The target is NemR, the transcriptional repressor of the nem operon from Oscillatoriales: MARPKEFDQQNVLNKAMLTFWQQGYEGTSVRTLLERMGIHRGSLYDTFGDKHSLFQASLEHYDRTVIAHNFAPLESPNASREALVNFFISVVDWSLQDGDRKGCLLVNTVAELSAQDAEIAQQIAGYFQTIEQRFERVLWRSRQKGELTHPGDLRLLAQYLVMNLQGLRITAKVQPNPHTLQQLADVTLSTLFNRSNH

The starting design is an 80-residue minibinder: MDPEIEFKYSQYLRKLAFRKKRFEDLVEHILEKLEKTGDYEKAIKKLKKAEKLYIKNLRDALEEFIKQVVDYLKAEAKKQ

This is the structural model for those sequences.
């Protein structure tokens, strides 16, 4: 009798993800989740386990949907310098279109939970490591094409890009100024591509 | 070996090492909590969850590597 009714699990998970994204983990009650998801309490527990497991599923959903979509242009086999330039322009655009100032769910989760929740911390570290490798592949290709003459270690340069991506997402939550955000993006890329470094 | 494929393979191997290290750290953390609290039922639940996630992460890493190589080879074939 407590078996979940047939429902669109992806749509329900997306609603949970959006709720956590807006309100944070601790700020979101199970009651709010049930209301937003449009399901009964039994269905939540039967399908997802508990609030913590639902949050972990929501993080995975964010990675597979929002992150995957946003990074898709960098996944092209030919993606190099121009793809990175366009990517950071897109980061500014996403940030300005973020009317609720939600920022990045992964960054928000680091700030809220990583110090007190080892399981979440490990999960988030995995997503950022994957993002770092996406940047590293584009940087590797940029160097192979002669577009990146910066002599630095590619892993470190990829970490630099992750750091600046996180910073732009946080800055946009506090100060969503189009001009300033674009200038910060430009400085980020000019550090890598602006000149020959000896 | 093709330098693009060699680089992607090196990333795959590093991802495997990263996932292993994170899993080991999490298991150690769970065991430390068990030693302090004696709550073995909670520890068993967390260990089973950690293992399930680790296995999924290994499968996902291989699938990503395969996709990266296949997409690259398809793009190279179109240049011919």
């Amino acid at each position: 009798m407590a078996r979940p009714k047939e429902f669109d699990q992806q749509n329900v998970l997306n609603k949970a993800m959006l709720t956590f994204w807006q309100q944070g983990y601790e700020g979101t009650s199970v009651r709010t989740l049930l209301e937003r998801m449009g399901i009964h309490r039994g269905s939540l527990y039967d399908t997802f386990g508990d609030k913590h497991s639902l949050f972990q599923a929501s993080l995975e959903h964010y990675d597979r949907t929002v992150i995957a979509h946003n990074f898709a242009p960098l996944e092209s086999p030919n993606a190099s310098r121009e793809a990175l330039v366009n990517f950071f322009i897109s980061v500014v655009d996403w940030s300005l279109q973020d009317g609720d100032r939600k920022g990045c769910l992964l960054v928000n989760t680091v700030a809220e939970l990583s110090a007190q929740d080892a399981e979440i911390a490990q999960q988030i570290a995995g997503y950022f490591q994957t993002i770092e490798q996406r940047f590293e592949r584009v940087l590797w290709r940029s160097r192979q094409k002669g577009e990146l003459t910066h002599p630095g270690d590619l892993r470190l340069l990829a970490q630099y890009l992750v750091m600046n991506l996180q910073g732009l997402r946080i800055t946009a939550k506090v100060q969503p100024n189009p001009h300033t955000l674009q200038q910060l993006a430009d400085v980020t890329l000019s550090t890598l591509f602006n000149r020959s470094n000896h | 070996m093709d330098p693009e494929i060699e680089f992607k393979y090196s990333q795959y191997l590093r991802k495997l090492a990263f996932r292993k290290k994170r899993f080991e750290d999490l298991v150690e953390h769970i065991l430390e909590k068990l030693e302090k609290t004696g709550d073995y039922e909670k520890a068993i639940k967390k260990l089973k969850k950690a293992e399930k996630l680790y296995i999924k992460n290994l499968r996902d890493a291989l699938e990503e590597f395969i996709k990266q190589v296949v997409d690259y080879l398809k793009a190279e074939a179109k240049k011919q």

The site is mostly helical. The binder's first helix runs along the target from Ala118 to Arg141, meeting Gln122, Gln129, Gln133 and a charged patch around Glu136, Arg137 and Trp140. Its second helix reaches target Glu119 and Arg137, the stretch from His52 to Arg64, and a loop at Pro77. The structures here are computed, and every effect on binding is a prediction rather than a measurement.

We begin with the starting design as the incumbent, the best so far. A75M lengthens an alanine on the second helix that rests against target Pro77. In this variant, the predicted interaction is about the same, and the incumbent stays. Methionine reaches target Asn78 as well, while binder Asp60 loses its salt bridge to target Arg64, so gain and loss may cancel.

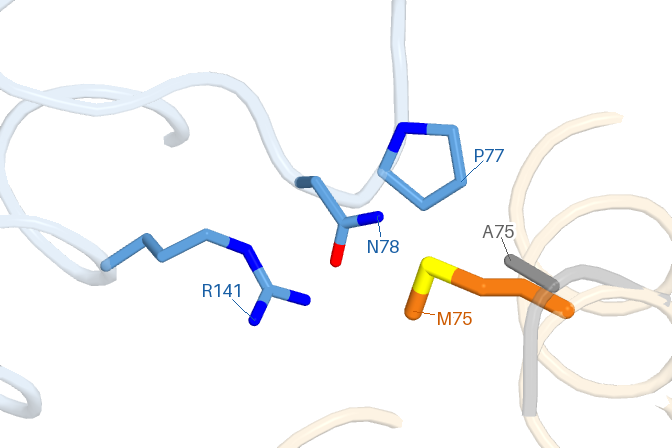
A75M near target Pro77, Asn78 and Arg141, with the old side chain gray, the new one orange and target residues blue. Here and below, any dashes link polar atoms that lie close in one sampled model; the text counts only contacts that most of the models share.

R14E+Q68M alters both helices. Binder Arg14 pairs with target Glu136 and lies against the like-charged Arg155, while binder Gln68 leans on target Arg137. Under these changes, predicted affinity drops sharply. No reliable pose emerges. I suspect the new carboxylate facing Glu136, but this variant cannot separate the two changes.

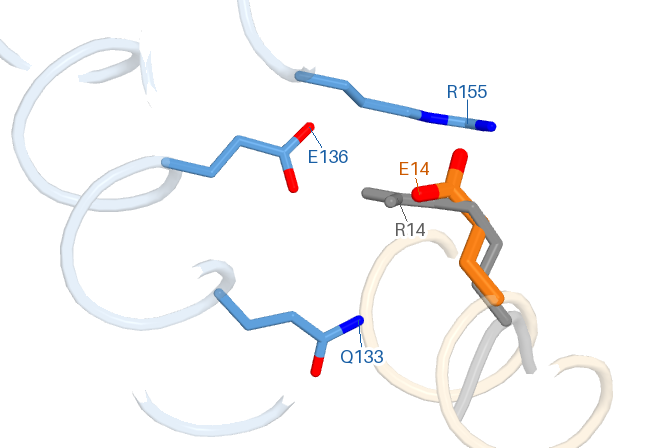
R14E overlaid on the incumbent's pose, with target Gln133, Glu136 and Arg155.

E4Y replaces a glutamate early in the first helix that touches target Trp140 and forms a salt bridge with Arg141. The thing to know about this change is that it greatly weakens the modeled interaction. The binder's placement becomes uncertain. In this sequence, the acid may be needed to offset positive charge around target Arg141.

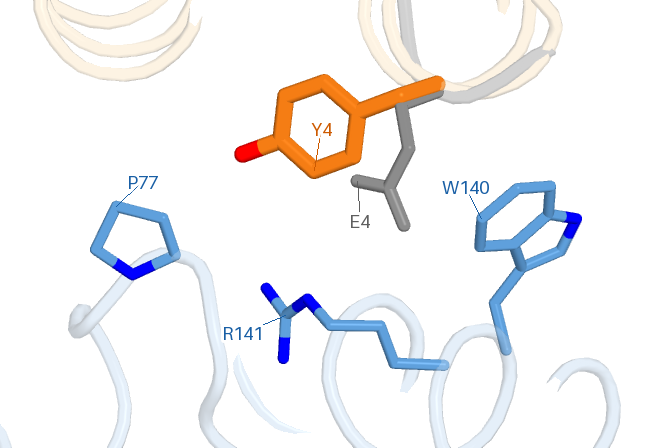
E4Y overlaid on the incumbent's pose, with target Pro77, Trp140 and Arg141.

Next door, P3M replaces the binder proline that sits against target Trp140. The prediction marks this as probably a much worse binder. There is no dependable complex to inspect, but proline's compact ring may both fit the indole and help define the start of the helix.

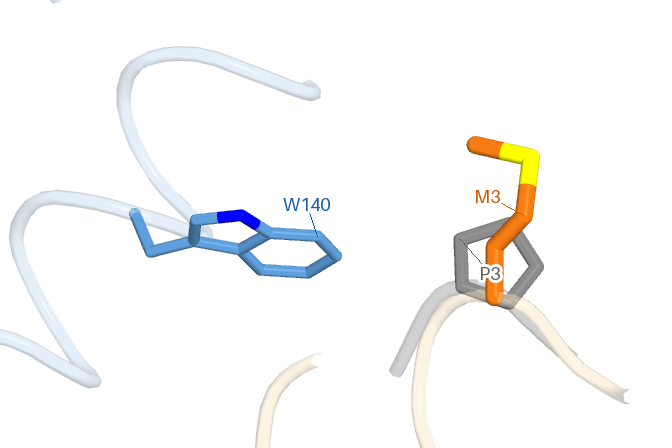
P3M overlaid on the incumbent's pose, with target Trp140.

F18L trims a ring midway along the first helix that covers target Ala125 and Gln129. Relative to the incumbent, it is predicted to disfavor complex formation. Leucine keeps only Gln129, and binder Leu26 comes off target Ala118, although binder Glu4 adds packing against target Arg141. The smaller side chain probably cannot span the same surface.

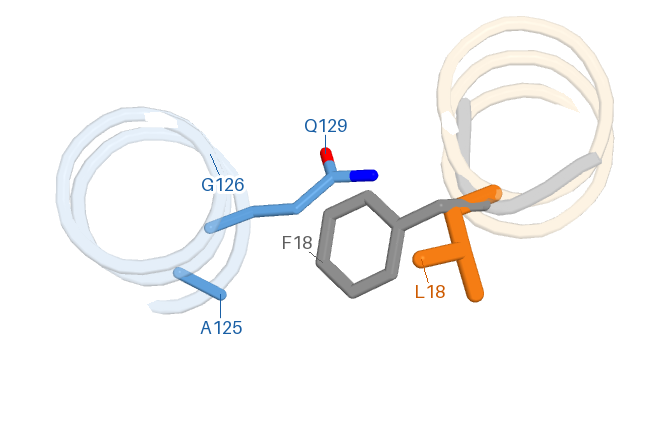
F18L with target Ala125, Gly126 and Gln129.

E64I removes the second-helix glutamate that pairs with target Arg137. In this variant, the computed interaction is much weaker, with no well-defined pose. Losing the salt bridge is the likely cause, though a β-branched residue also suits a helix less well.

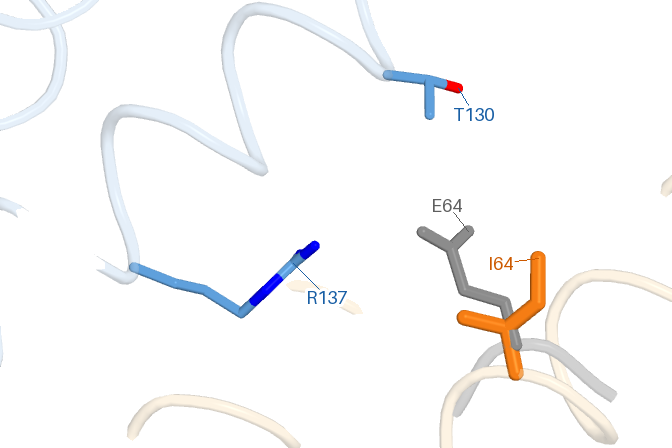
E64I with target Thr130 and Arg137.

R14Q puts a neutral amide in place of the binder arginine that bridges to target Glu136. Under this change, expected affinity falls steeply, and the docking is unresolved. Any relief from repulsion by target Arg155 is apparently worth less than arginine's charge and reach.

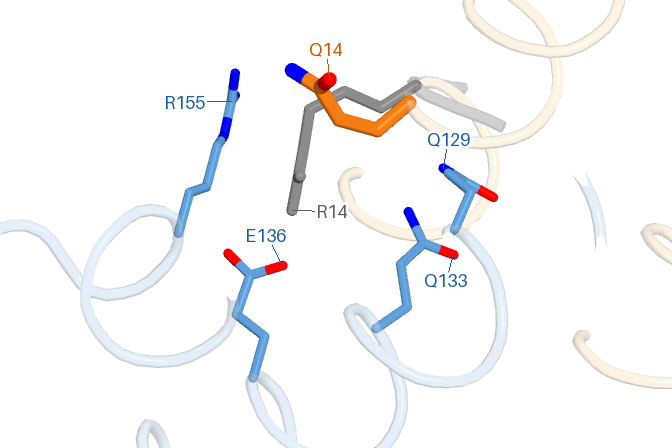
R14Q overlaid on the incumbent's pose, with target Gln129, Gln133, Glu136 and Arg155.

R14H+K45T changes the same arginine along with a second-helix lysine that has no lasting contact with the target. The point about this pair is that it severely weakens the predicted interaction. The binder has no trustworthy placement. Histidine is short and mostly neutral, so a lost bridge to target Glu136 would fit the other Arg14 variants, though K45T may contribute.

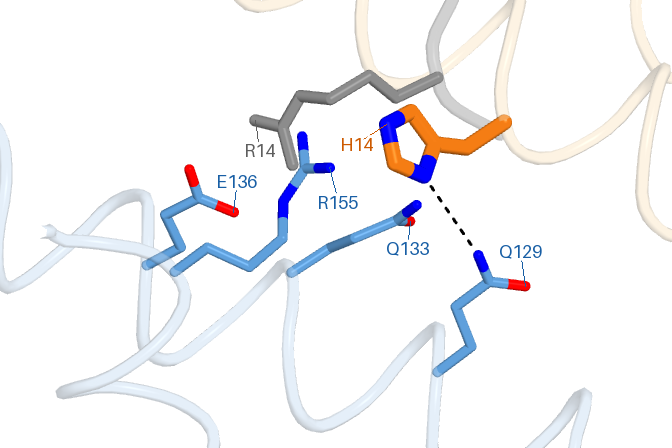
R14H with target Gln129, Gln133, Glu136 and Arg155.

Q11F+D60T replaces binder Gln11, which hydrogen-bonds to target Gln133, Glu136 and Arg137, and binder Asp60, which pairs with target Arg64 near target Glu60. Against the incumbent, the pair seems to strongly disfavor the modeled complex. No convincing pose remains. A phenyl ring cannot reproduce glutamine's side-chain hydrogen bonds, which is a plausible cause, but neither change is isolated.

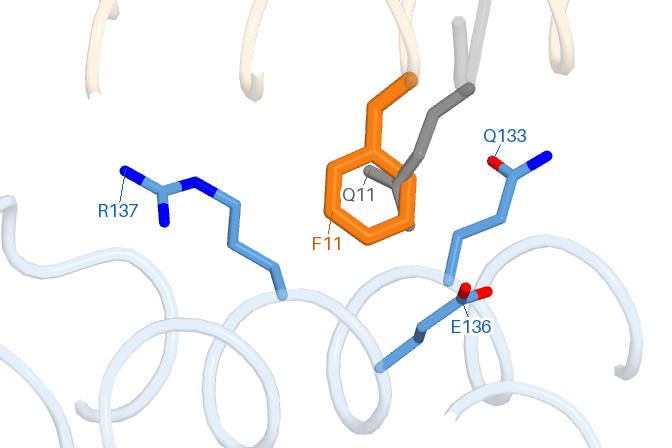
Q11F with target Gln133, Glu136 and Arg137.

K8L replaces a first-helix lysine that sits close to another positive charge, target Arg141. In this variant, the predicted interaction is strengthened, and it becomes the incumbent. Leu8 settles against target Arg137, while binder Leu26 loses touch with target Ala118. The change probably both removes repulsion and offers a nonpolar surface to the aliphatic stem of Arg137.

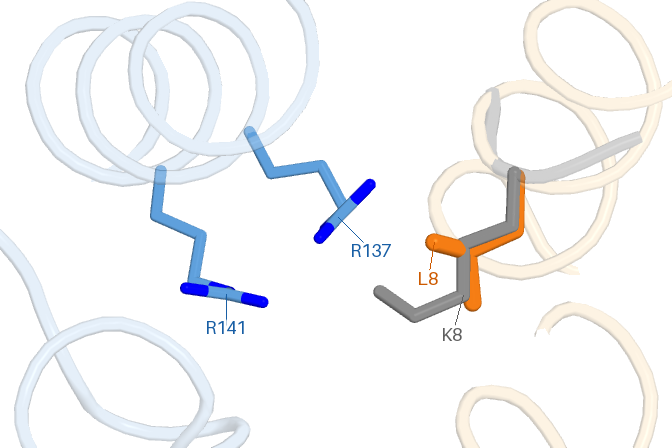
K8L with target Arg137 and Arg141.

With Leu8 carried forward, F7K replaces the binder ring nestled among target Glu136, Arg137 and Trp140. Under this change, computed affinity goes far down, and the pose is uncertain. Lysine probably lacks the broad face this spot favors, and it brings positive charge toward Arg137.

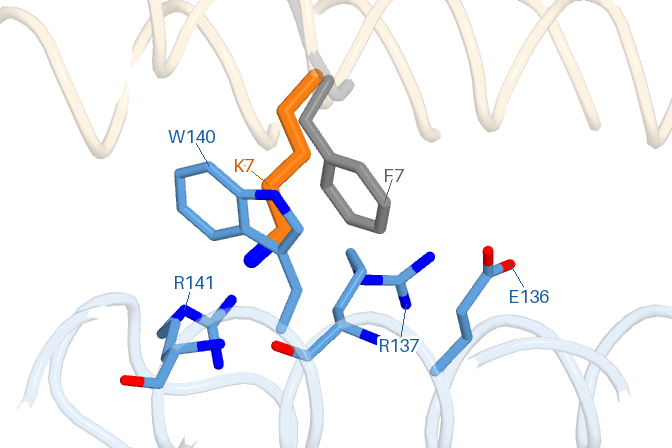
F7K overlaid on the incumbent's pose, with target Glu136, Arg137, Trp140 and Arg141.

F18L returns on the Leu8 background, where binder Phe18 covers target Ala125, Gly126 and Gln129. What matters is that it again weakens the predicted interaction. Leucine retains only Gln129, and a new contact from binder Arg22 to target Ala125 apparently does not make up for the ring.

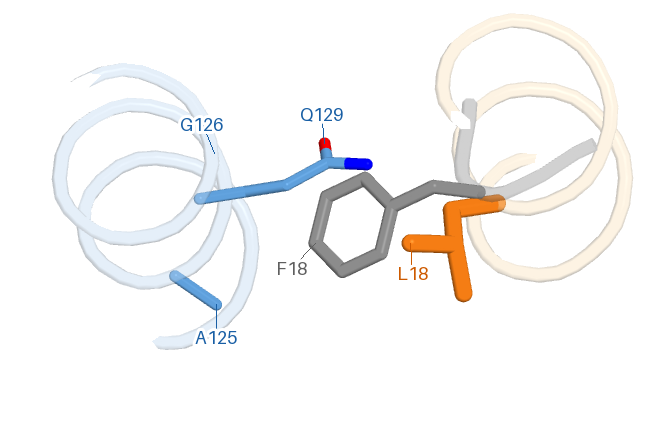
F18L with target Ala125, Gly126 and Gln129.

Q68M, now alone, changes the second-helix glutamine lying against target Arg137. The modeling marks it as probably neutral, so it is not kept. Methionine preserves that packing, and binder Leu26 regains target Ala118. This points toward R14E as the trouble in the earlier pair, although the background differs.

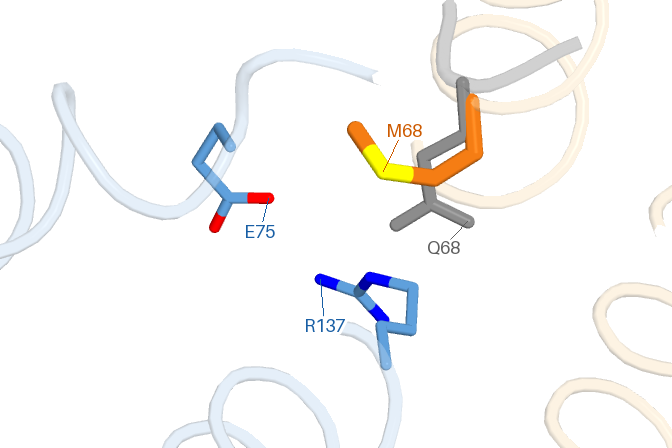
Q68M with target Glu75 and Arg137.

F7H puts a different ring where binder Phe7 meets target Glu136, Arg137 and Trp140. Relative to the incumbent, it is predicted to disfavor complex formation heavily. The binder cannot be placed with confidence. Taken with F7K, this suggests the position needs a large hydrophobic face, which the smaller, polar imidazole lacks.

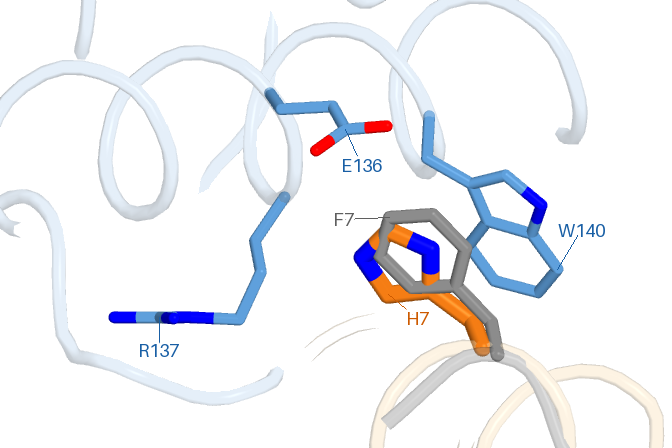
F7H overlaid on the incumbent's pose, with target Glu136, Arg137 and Trp140.

R22Q+K52R changes a first-helix arginine resting on target Gln122 and a second-helix lysine with no persistent target contact. In this variant, the modeled interaction is strengthened, and both changes join Leu8 in the incumbent. Gln22 keeps the packing and adds hydrogen bonds with Gln122 that involve each residue's backbone. Binder Lys15 now packs against and hydrogen-bonds to target Gln129, and binder Gln68 bonds to target Glu75. Arg52 finds no regular partner, so Gln22 offers the more visible explanation, but the gain belongs to the pair.

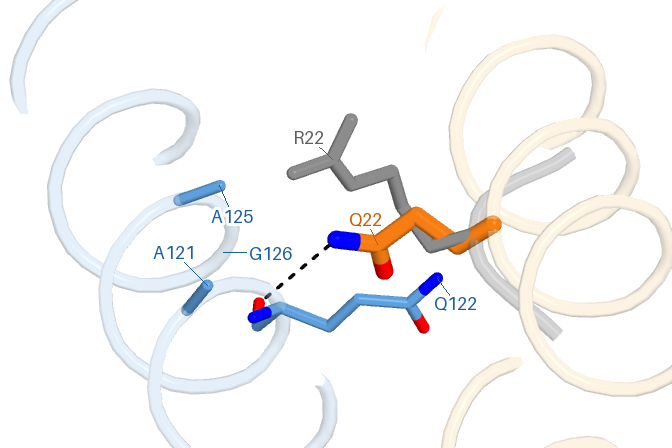
R22Q with target Ala121, Gln122, Ala125 and Gly126.

E4Y is tried on this incumbent, where binder Glu4 still touches target Trp140 and pairs with Arg141. Under the change, predicted affinity holds roughly steady, and Glu4 stays. Tyrosine keeps the Trp140 contact and hydrogen-bonds to Arg141. The contrast with its earlier result may mean that the acid matters less once binder Lys8 is gone, or that the improved interface can absorb the change.

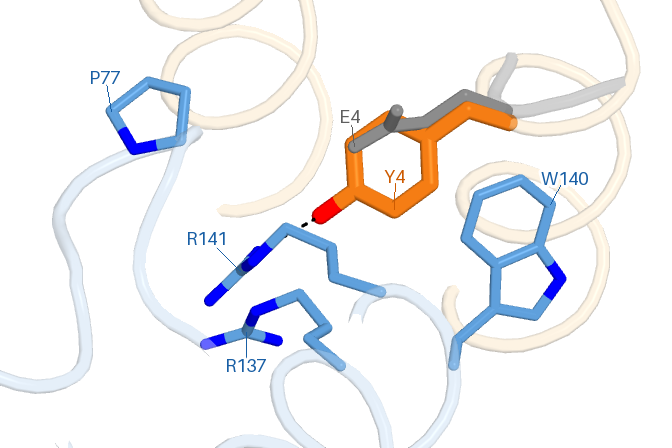
E4Y with target Pro77, Arg137, Trp140 and Arg141.

Q11I+Q22E replaces two binder amides: Gln11, bonded to target Gln133, Glu136 and Arg137, and Gln22, bonded to target Gln122. The upshot is a weaker predicted interaction, and the incumbent stands. Ile11 keeps a backbone hydrogen bond to Gln133 and contacts Gln133 and Glu136, but the side-chain bonds vanish. Glu22 merely rests on Gln122. Binder Lys49 also loses its salt bridge to target Glu119, while binder Asp71 picks up target Pro77. The lost polar contacts probably explain the decline, though I cannot divide it between the changes.

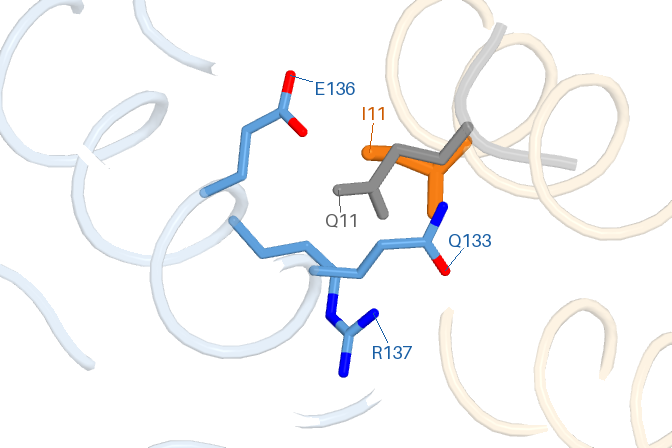
Q11I with target Gln133, Glu136 and Arg137.

The best design overall carries K8L+R22Q+K52R and is predicted to bind far better than the start: MDPEIEFLYSQYLRKLAFRKKQFEDLVEHILEKLEKTGDYEKAIKKLKKAERLYIKNLRDALEEFIKQVVDYLKAEAKKQ

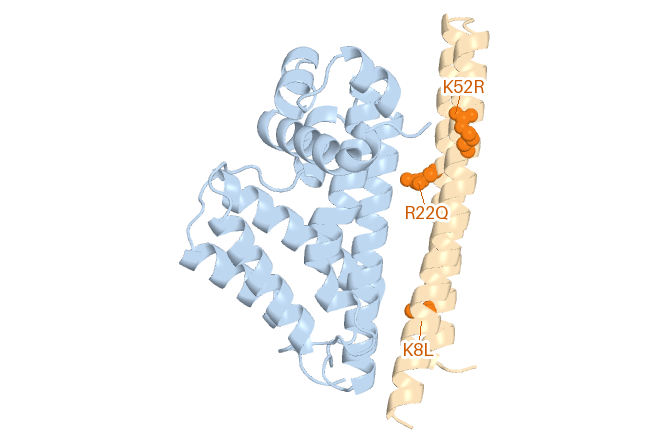
The whole final complex, with the target pale blue, the binder pale orange and side chains that differ from the start as orange spheres.

The predictions favor a binder whose first helix closely matches the target's Glu136, Arg137 and Trp140 patch. That means compact Pro3 and hydrophobic Phe7 against the tryptophan, Arg14 paired with the glutamate, and leucine in preference to lysine at position 8. From the second helix, Glu64 supplies a countercharge to target Arg137. Farther along the first helix, they favor a broad ring at position 18 and probably hydrogen-bonding amides at 11 and 22, although those two were only changed in pairs.

Binder positions 68 and 75 tolerate methionine without predicted gain, and position 4 accepts tyrosine only in the improved background. The changes to avoid are shrinking the phenylalanines or making Phe7 polar, removing the charges at 14 and 64, placing a cation beside target Arg141, and probably trading the hydrogen bonds of binder Gln11 for hydrophobic bulk.